The target was a bacterial response regulator.

Target sequence: MDGFIHVRLDKSTLMIEPKLPDMPPSVLLVEDEPALREMITMLLEDLGAAVTALATADEGIAMLRLQPWSLVITDVRTPGVSTGLNLAWIARKELPDTDVIVSSGYHPEMSEALPQGIHFLQKPWPLERFIECVKPYLMQDVDQRPAA

Starting nanobody, numbered sequentially along the chain: QVQLQESGGGLVQPGGSLRLSCAASGFTISTLTMGWFRQAPGKEREFVAASSWITDSINYADSVKGRFTISTDNAKNTVYLQMNSLNSGDTAVYYCAAINNVFTDNIRVSDVKYWGQGTQVTVSS

The two are predicted to dock like this:
Amino acid sequence: MDGFIHVRLDKSTLMIEPKLPDMPPSVLLVEDEPALREMITMLLEDLGAAVTALATADEGIAMLRLQPWSLVITDVRTPGVSTGLNLAWIARKELPDTDVIVSSGYHPEMSEALPQGIHFLQKPWPLERFIECVKPYLMQDVDQRPAA
Amino acid sequence: QVQLQESGGGLVQPGGSLRLSCAASGFTISTLTMGWFRQAPGKEREFVAASSWITDSINYADSVKGRFTISTDNAKNTVYLQMNSLNSGDTAVYYCAAINNVFTDNIRVSDVKYWGQGTQVTVSS
Repeated sequence: MDGFIHVRLDKSTLMIEPKLPDMPPSVLLVEDEPALREMITMLLEDLGAAVTALATADEGIAMLRLQPWSLVITDVRTPGVSTGLNLAWIARKELPDTDVIVSSGYHPEMSEALPQGIHFLQKPWPLERFIECVKPYLMQDVDQRPAA
Repeated sequence: QVQLQESGGGLVQPGGSLRLSCAASGFTISTLTMGWFRQAPGKEREFVAASSWITDSINYADSVKGRFTISTDNAKNTVYLQMNSLNSGDTAVYYCAAINNVFTDNIRVSDVKYWGQGTQVTVSS
């Protein structure tokens, strides 16, 4: 289907800078509720993203290192060992150029000390607010970003 | 399936040292906050130390600061507790803990997602 594969220059033609195809922004999505995961995936794809959608933060952590990501979107509570907060902090530590949106219904302690590049989106959110939140991270020419 | 297996407990004289180990399986310890709790006879489980690789933080209970050191070996997926200058107040069952909190301060028993089986440390005078 879609490759997040960088355009292969199988024999480097030195001094040739081919026009690489525009790569869609890559999104790592972690959402454990299947219907919501499918809906968010379709929405992100409609916005032009290539989406890797996973049910658990454990799967997200494993996937995080396999390629560069334009955006990580994760719920806080997912089945398994790790939470979306663990995923978000690992992304900050290992992928400093990747923004992370953490979506949660309620976590008072979480609102206090998120590092730069981790953004909080409180559930429930209307679809329009979700779109406004994610759009700046999916665009090559970023419009003025609302305050995080 | 997640397992935490402690080892290294035993009987030690006051002023002595022990090193506890906690081998983890079913997850990678660098993805969680790892820690140690202890429970003396007739008392509630209490926090001892925690380490979070992802937030670069370590914290200790006041009663053990300067005497105990938590560390990790990610290649062996193992957490350690080096315990020096032991005294009778350190006698307890020590539990390895995988903690559902990325921060190491204000860790409560309710923050622990997985417990080890425990290893007995006895300091006899």

All structures and binding effects here were computed, and confirming them would take experiments.

The first design combined D56N and R108Q. The binder's Asp56, in CDR2, had formed a salt bridge with target Lys93, while Arg108 in CDR3 had no consistent contact. The pair was predicted to weaken binding, and the starting nanobody remained the current lead. No reliable pose emerged. Losing the charge opposite Lys93 was a plausible cause, though R108Q may have contributed.

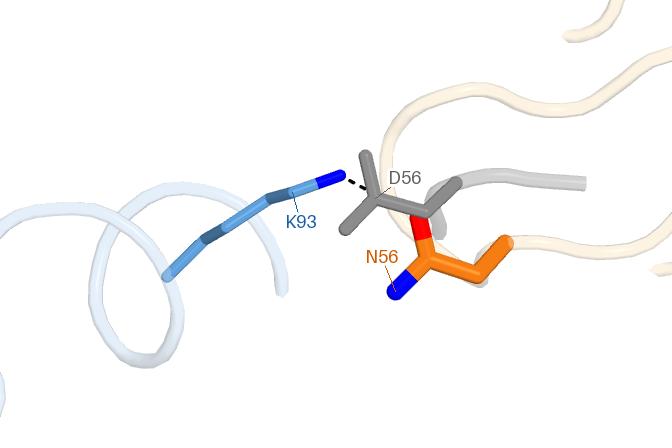
D56N near target Lys93, with the old side chain gray, the new one orange and target residues blue. These views use one predicted model apiece and draw its polar contacts as dashes; the description keeps to bonds found in a majority of the models.

T28D changed a CDR1 threonine that had made no lasting contact with the target. It brought a predicted gain and became the current lead. Asp28 formed a salt bridge with target Arg65, and the binder's Ser30 gained a hydrogen bond to the same arginine. The carboxylate probably helped by giving that positive side chain a partner.

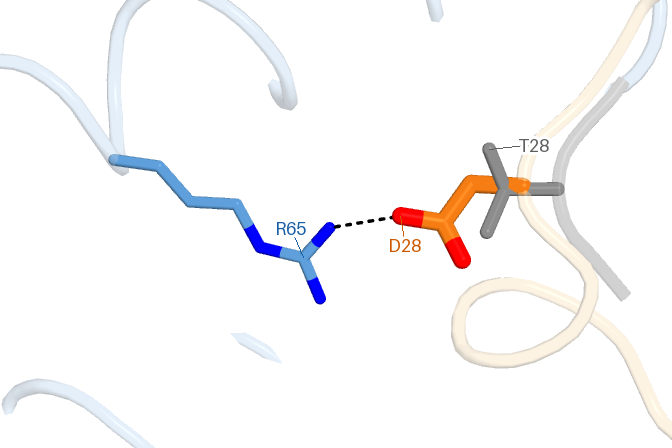
T28D beside target Arg65.

L32S in CDR1 and Y114L in CDR3 replaced two residues that had rested against Val81, in a target loop. The design was expected to be a much weaker binder and was dropped. Its placement was uncertain, but both changes shrank side chains around the valine and may have left it poorly covered.

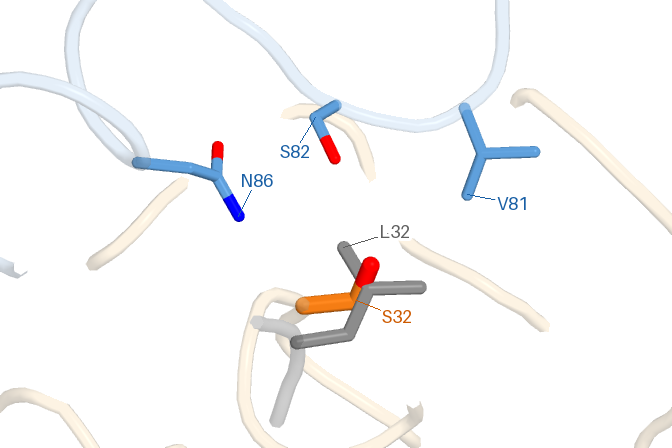
L32S with target Val81, Ser82 and Asn86.

Next came T31V and F103S. Thr31 in CDR1 had touched target Ile61 and Ile90 and hydrogen-bonded through its backbone to Asn86, while Phe103 in CDR3 had lain against target Trp89 and Ala113. Predicted binding was essentially unchanged, so the current lead stood. Val31 kept the Asn86 bond and the Ile90 contact, Ser103 made no regular contact, and Ser30 lost its bond to Arg65. The aromatic ring appeared dispensable, unless the changes offset each other.

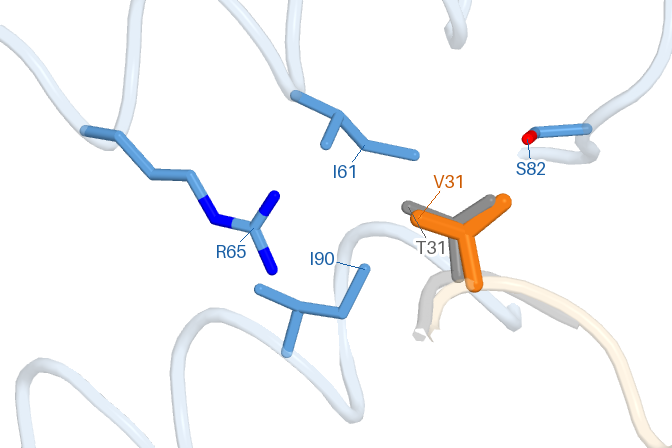
T31V among target Ile61, Arg65, Ser82 and Ile90.

I54P altered a CDR2 isoleucine that had nestled against Asn86, Trp89 and Ile90 on a target helix. A large predicted loss followed, and the change was set aside. The model gave no dependable pose. Proline shortens the side chain and restricts the backbone, which this version of the binder may have accommodated poorly.

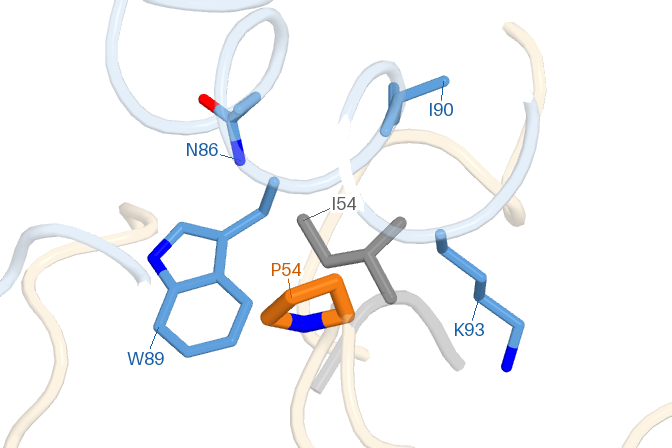
I54P laid onto the earlier design's pose, with target Asn86, Trp89, Ile90 and Lys93.

The neighboring Thr55 had also leaned on target Trp89. Changing it, T55N, was predicted to diminish binding, and threonine was kept. With no well-defined pose, the reason was tentative: a branched, methyl-bearing side chain may suit the indole ring better than a polar amide.

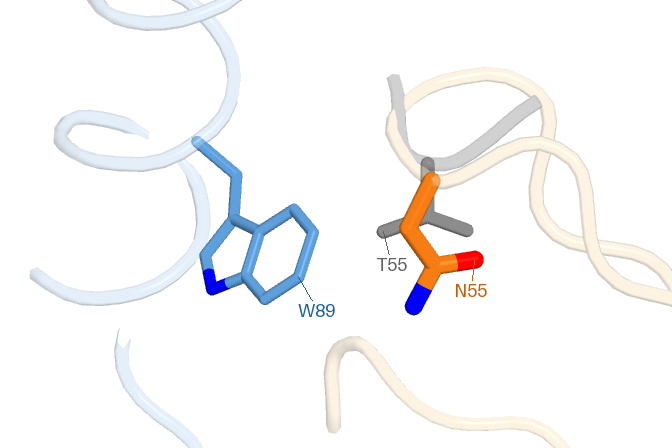
T55N next to target Trp89.

G26A changed a CDR1 glycine with no stable target contact, and D56I replaced the salt-bridge partner of target Lys93. Together they were predicted to weaken binding sharply and were discarded. The binder could not be placed reliably. Removing the charge at position 56 had again accompanied a loss, although alanine might also have strained CDR1.

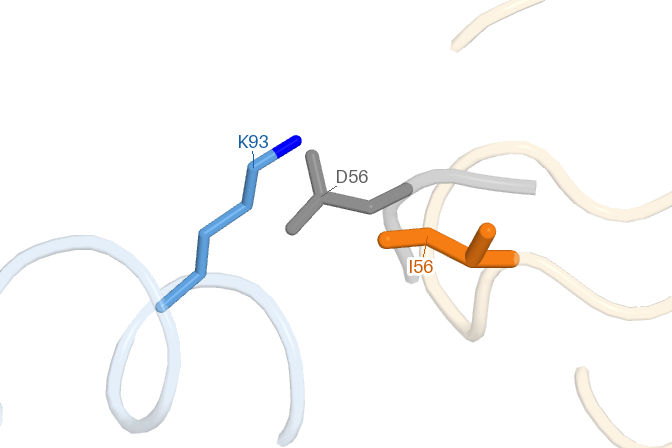
D56I facing target Lys93.

K113R lengthened a CDR3 lysine that had touched target Val81 and hydrogen-bonded to the backbone of Gly80. The result was a predicted loss, leaving the current lead in place. Arg113 kept both interactions and added a bond to the Val81 backbone, so the contacts did not explain the outcome.

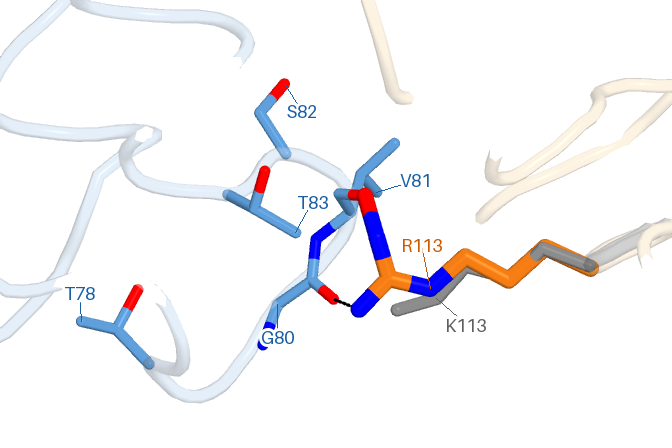
K113R along target Thr78, Gly80, Val81, Ser82 and Thr83.

W53Y was paired with Y114T. Trp53 in CDR2 had lain against target Lys93 and Glu94, with a backbone hydrogen bond to Lys93, and Tyr114 had touched Val81. This design was predicted to boost binding and became the current lead. Tyr53 kept the Lys93 interactions and hydrogen-bonded to Glu94. Thr114 had no steady partner, the binder's Phe27 left Val81, and Lys113 lost its Gly80 bond. A hydroxyl meeting the glutamate plausibly outweighed those losses, though neither change was tested alone.

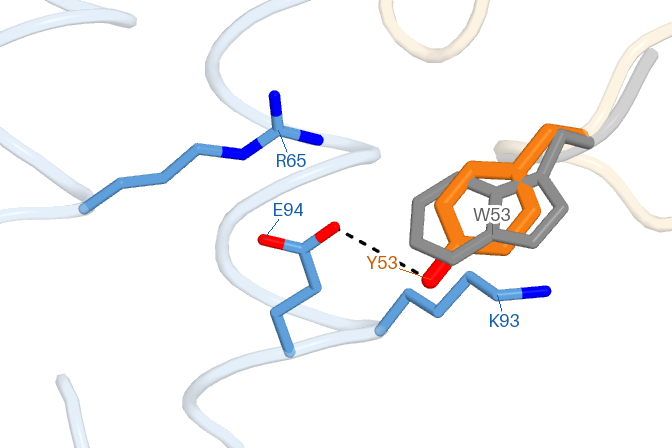
W53Y with target Arg65, Lys93 and Glu94.

The following design made Y53W and V102I. Tyr53 had engaged target Lys93 and Glu94, and Val102 in CDR3 had sat against target Leu85, Asn86 and Trp89. The predicted loss was large, and neither change was kept. Trp53 held Lys93 but lacked the Glu94 bond, while Ile102 touched the same residues as valine. The missing bond, extra bulk against the helix, or both could have been responsible.

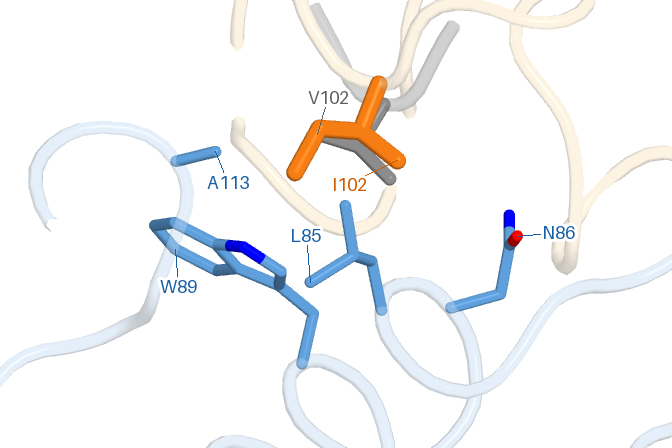
V102I against target Leu85, Asn86, Trp89 and Ala113.

T31V was then tried alone, at the threonine contacting target Ile61, Ile90 and Asn86. It made no appreciable difference to predicted binding and was not adopted. Val31 preserved those contacts, and the binder's Lys113 regained its Gly80 bond. Since the Asn86 bond came from the backbone, a similarly shaped side chain could apparently serve without a hydroxyl.

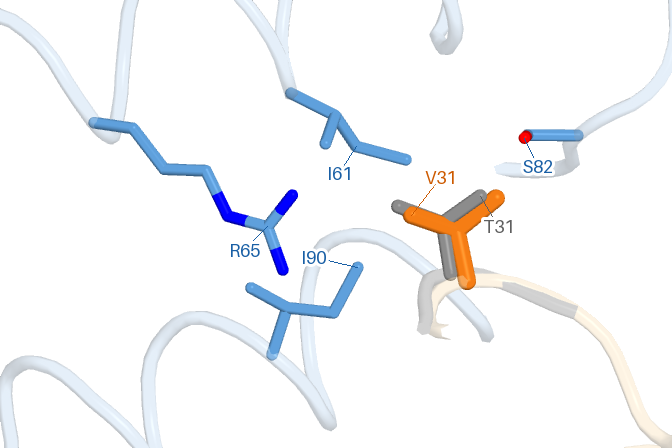
T31V with target Ile61, Arg65, Ser82 and Ile90.

Y53F and I54L changed the tyrosine bonded to target Lys93 and Glu94 and the isoleucine against Asn86, Trp89 and Ile90. Expected to be a weaker binder, this design did not replace the current lead. Leu54 kept the same partners, but Phe53 only touched Lys93, without hydrogen bonds. The binder's Ser30 also lost Arg65, and Thr31 lost Ile61. This fitted a role for the tyrosine hydroxyl, without clearing leucine of blame.

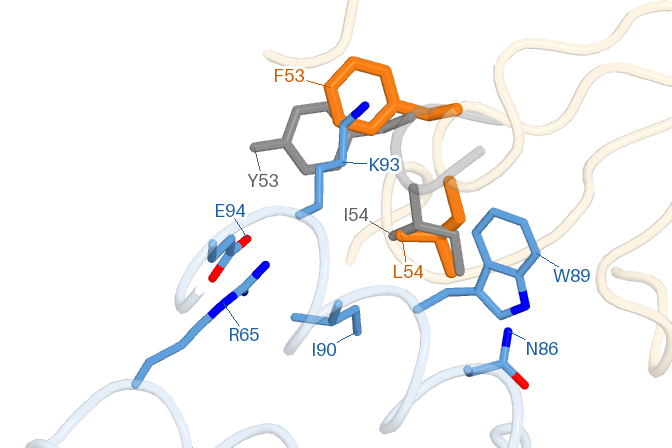
I54L and Y53F with target Arg65, Asn86, Trp89, Ile90, Lys93 and Glu94.

F103D put a charge in place of the ring that had contacted target Trp89 and Ala113. Predicted binding stayed about level, and phenylalanine was retained. Asp103 had no consistent contact, but the binder's Asn100 gained hydrogen bonds to the target's Val81 backbone and Asn86. These may have compensated, or the ring may have contributed little.

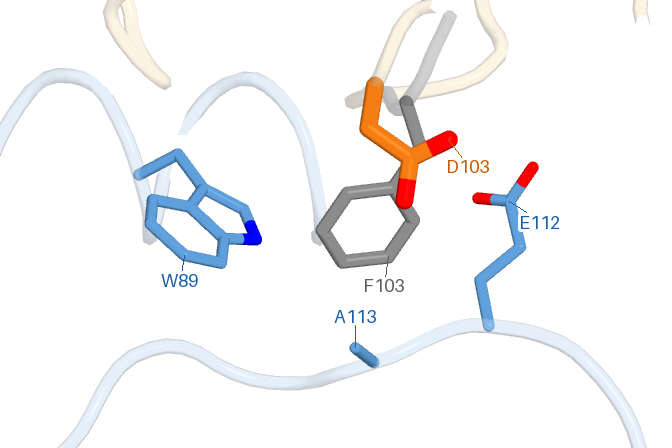
F103D near target Trp89, Glu112 and Ala113.

S30D and I54P came together next. Ser30 in CDR1 had hydrogen-bonded to target Arg65, and Ile54 had touched Asn86, Trp89 and Ile90. The combination was predicted to strengthen binding and took over as the current lead. Asp30 held Arg65 through a salt bridge and a backbone hydrogen bond, while Asp28 gave up its bridge. Pro54 rested on Trp89 and Ile90. The binder's Phe27 returned to Val81, Tyr53 reached Ile90 as Thr31 left it, and Asp56 settled against Lys93. Given proline's earlier predicted loss, its effect probably depended on its surroundings, which now included Asp30 and Tyr53.

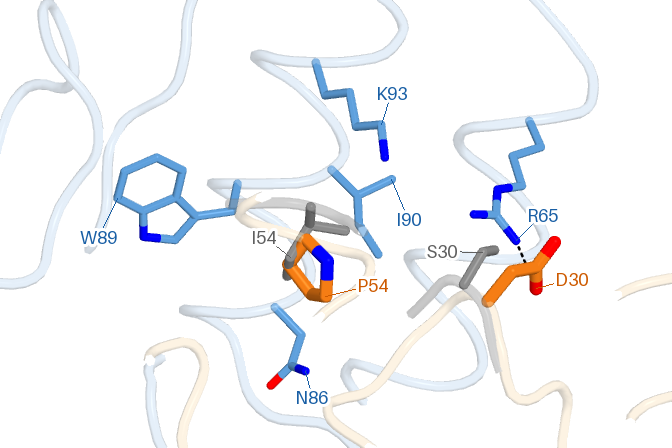
I54P and S30D with target Arg65, Asn86, Trp89, Ile90 and Lys93.

P54D replaced the proline lying on target Trp89 and Ile90. It was predicted to diminish binding, so proline stayed. Asp54 touched Trp89 and hydrogen-bonded to Asn86 but lost Ile90. The binder's Thr31 and Val102 both lost Asn86, and Asp56 no longer lay against Lys93. A carboxylate probably fitted this largely nonpolar patch poorly.

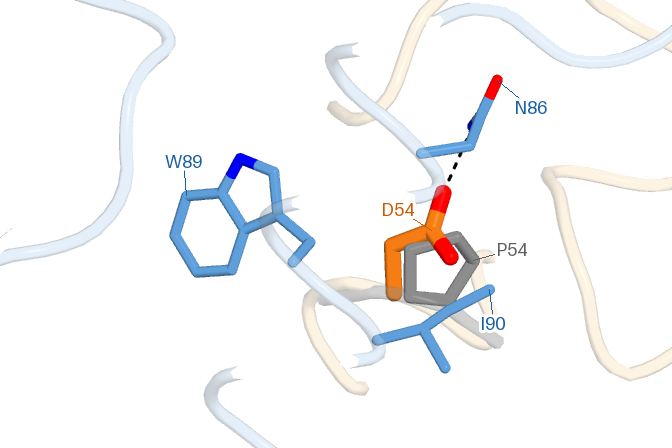
P54D with target Asn86, Trp89 and Ile90.

Another design joined T31V, at the residue touching target Ile61 and bonding to Asn86, with T55N, at the residue against Trp89. It gave a large predicted loss and was abandoned. Both new residues kept those contacts, and Val31 added Ile90. However, the binder's Asp30 lost its backbone bond to Arg65 and approached the like-charged target Glu94, Tyr53 left Ile90, and framework Val2 left Val81. Earlier single changes made T55N the likelier cause, perhaps through a shifted pose.

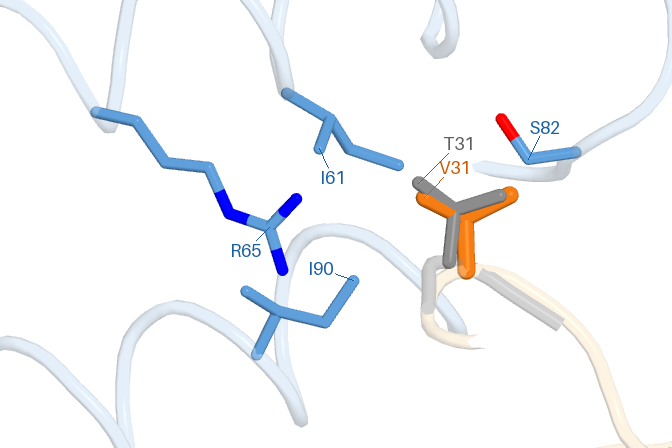
T31V beside target Ile61, Arg65, Ser82 and Ile90.

Y53W and V102I were revisited on the current lead, where Tyr53 had contacted target Ile90, Lys93 and Glu94, and Val102 had met Leu85, Asn86 and Trp89. The pair was predicted to weaken binding greatly and was not kept. Trp53 moved onto Asn86, Trp89 and Ile90, giving up its hydrogen bonds. Ile102 and Thr55 lost Trp89, and Pro54 lost Ile90. Asp28 regained Arg65, but Asp30 lost its backbone bond there and neared Glu94. The bulkier residues seemed to have disturbed the fit along the helix.

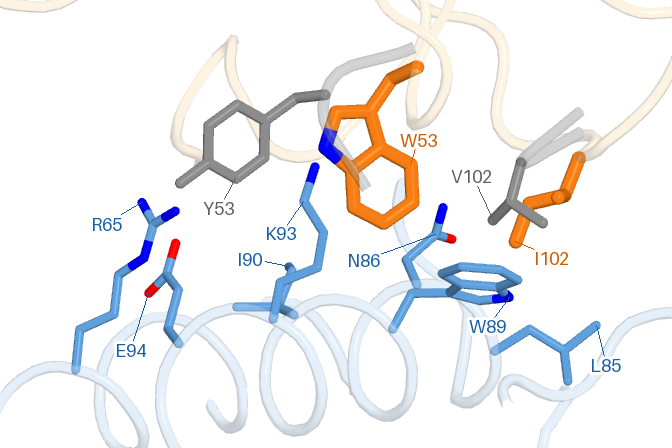
Y53W and V102I with target Arg65, Leu85, Asn86, Trp89, Ile90, Lys93 and Glu94.

T55N and V102I changed two residues that had shared target Trp89, with Val102 also touching Leu85 and Asn86. A predicted loss left the current lead unchanged. Asn55 still met Trp89, while Ile102 kept Asn86 and Trp89 but lost Leu85. Small branched residues seemed to fit here best, though V102I was never tested alone.

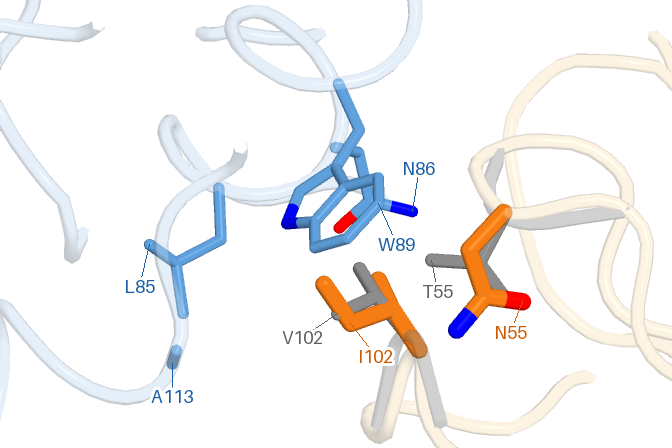
V102I and T55N with target Leu85, Asn86, Trp89 and Ala113.

The best design carried T28D, S30D, W53Y, I54P and Y114T. Its interface was modelled with confidence, and it was expected to be a much stronger binder than the starting nanobody.

Final sequence: QVQLQESGGGLVQPGGSLRLSCAASGFDIDTLTMGWFRQAPGKEREFVAASSYPTDSINYADSVKGRFTISTDNAKNTVYLQMNSLNSGDTAVYYCAAINNVFTDNIRVSDVKTWGQGTQVTVSS

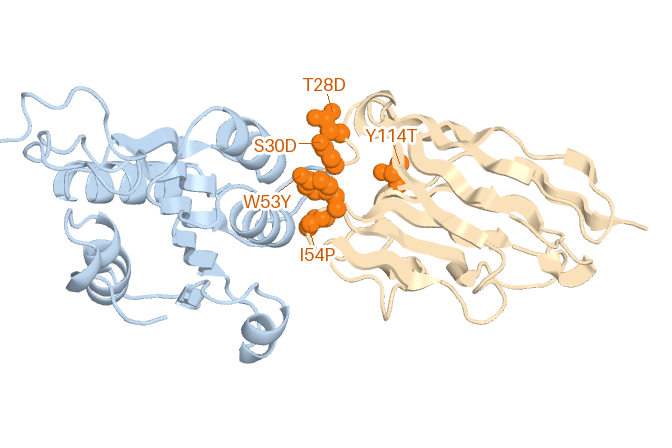
The final complex, with the target pale blue, the binder pale orange and side chains differing from the start as orange spheres.

Overall, the predictions favored compact residues against the target helix bearing Leu85, Asn86, Trp89 and Ile90: threonine at binder position 55, valine at 102, and isoleucine or, in the right context, proline at 54. Around this patch they favored complementary polar groups, with aspartate at 28 or 30 for target Arg65, Asp56 for Lys93 and Tyr53 for Glu94. The binder's Val2, Phe27, Leu32 and Lys113 covered target Val81. Position 31 accepted threonine or valine, its backbone bonding to Asn86, and position 103 tolerated small polar residues.

The predictions argued against Asp54, Asn55 and Arg113 in the binder. Less directly, since these came in paired changes, they also disfavored removing the charge at 56, losing the hydroxyl at 53, shrinking Leu32 and enlarging Val102.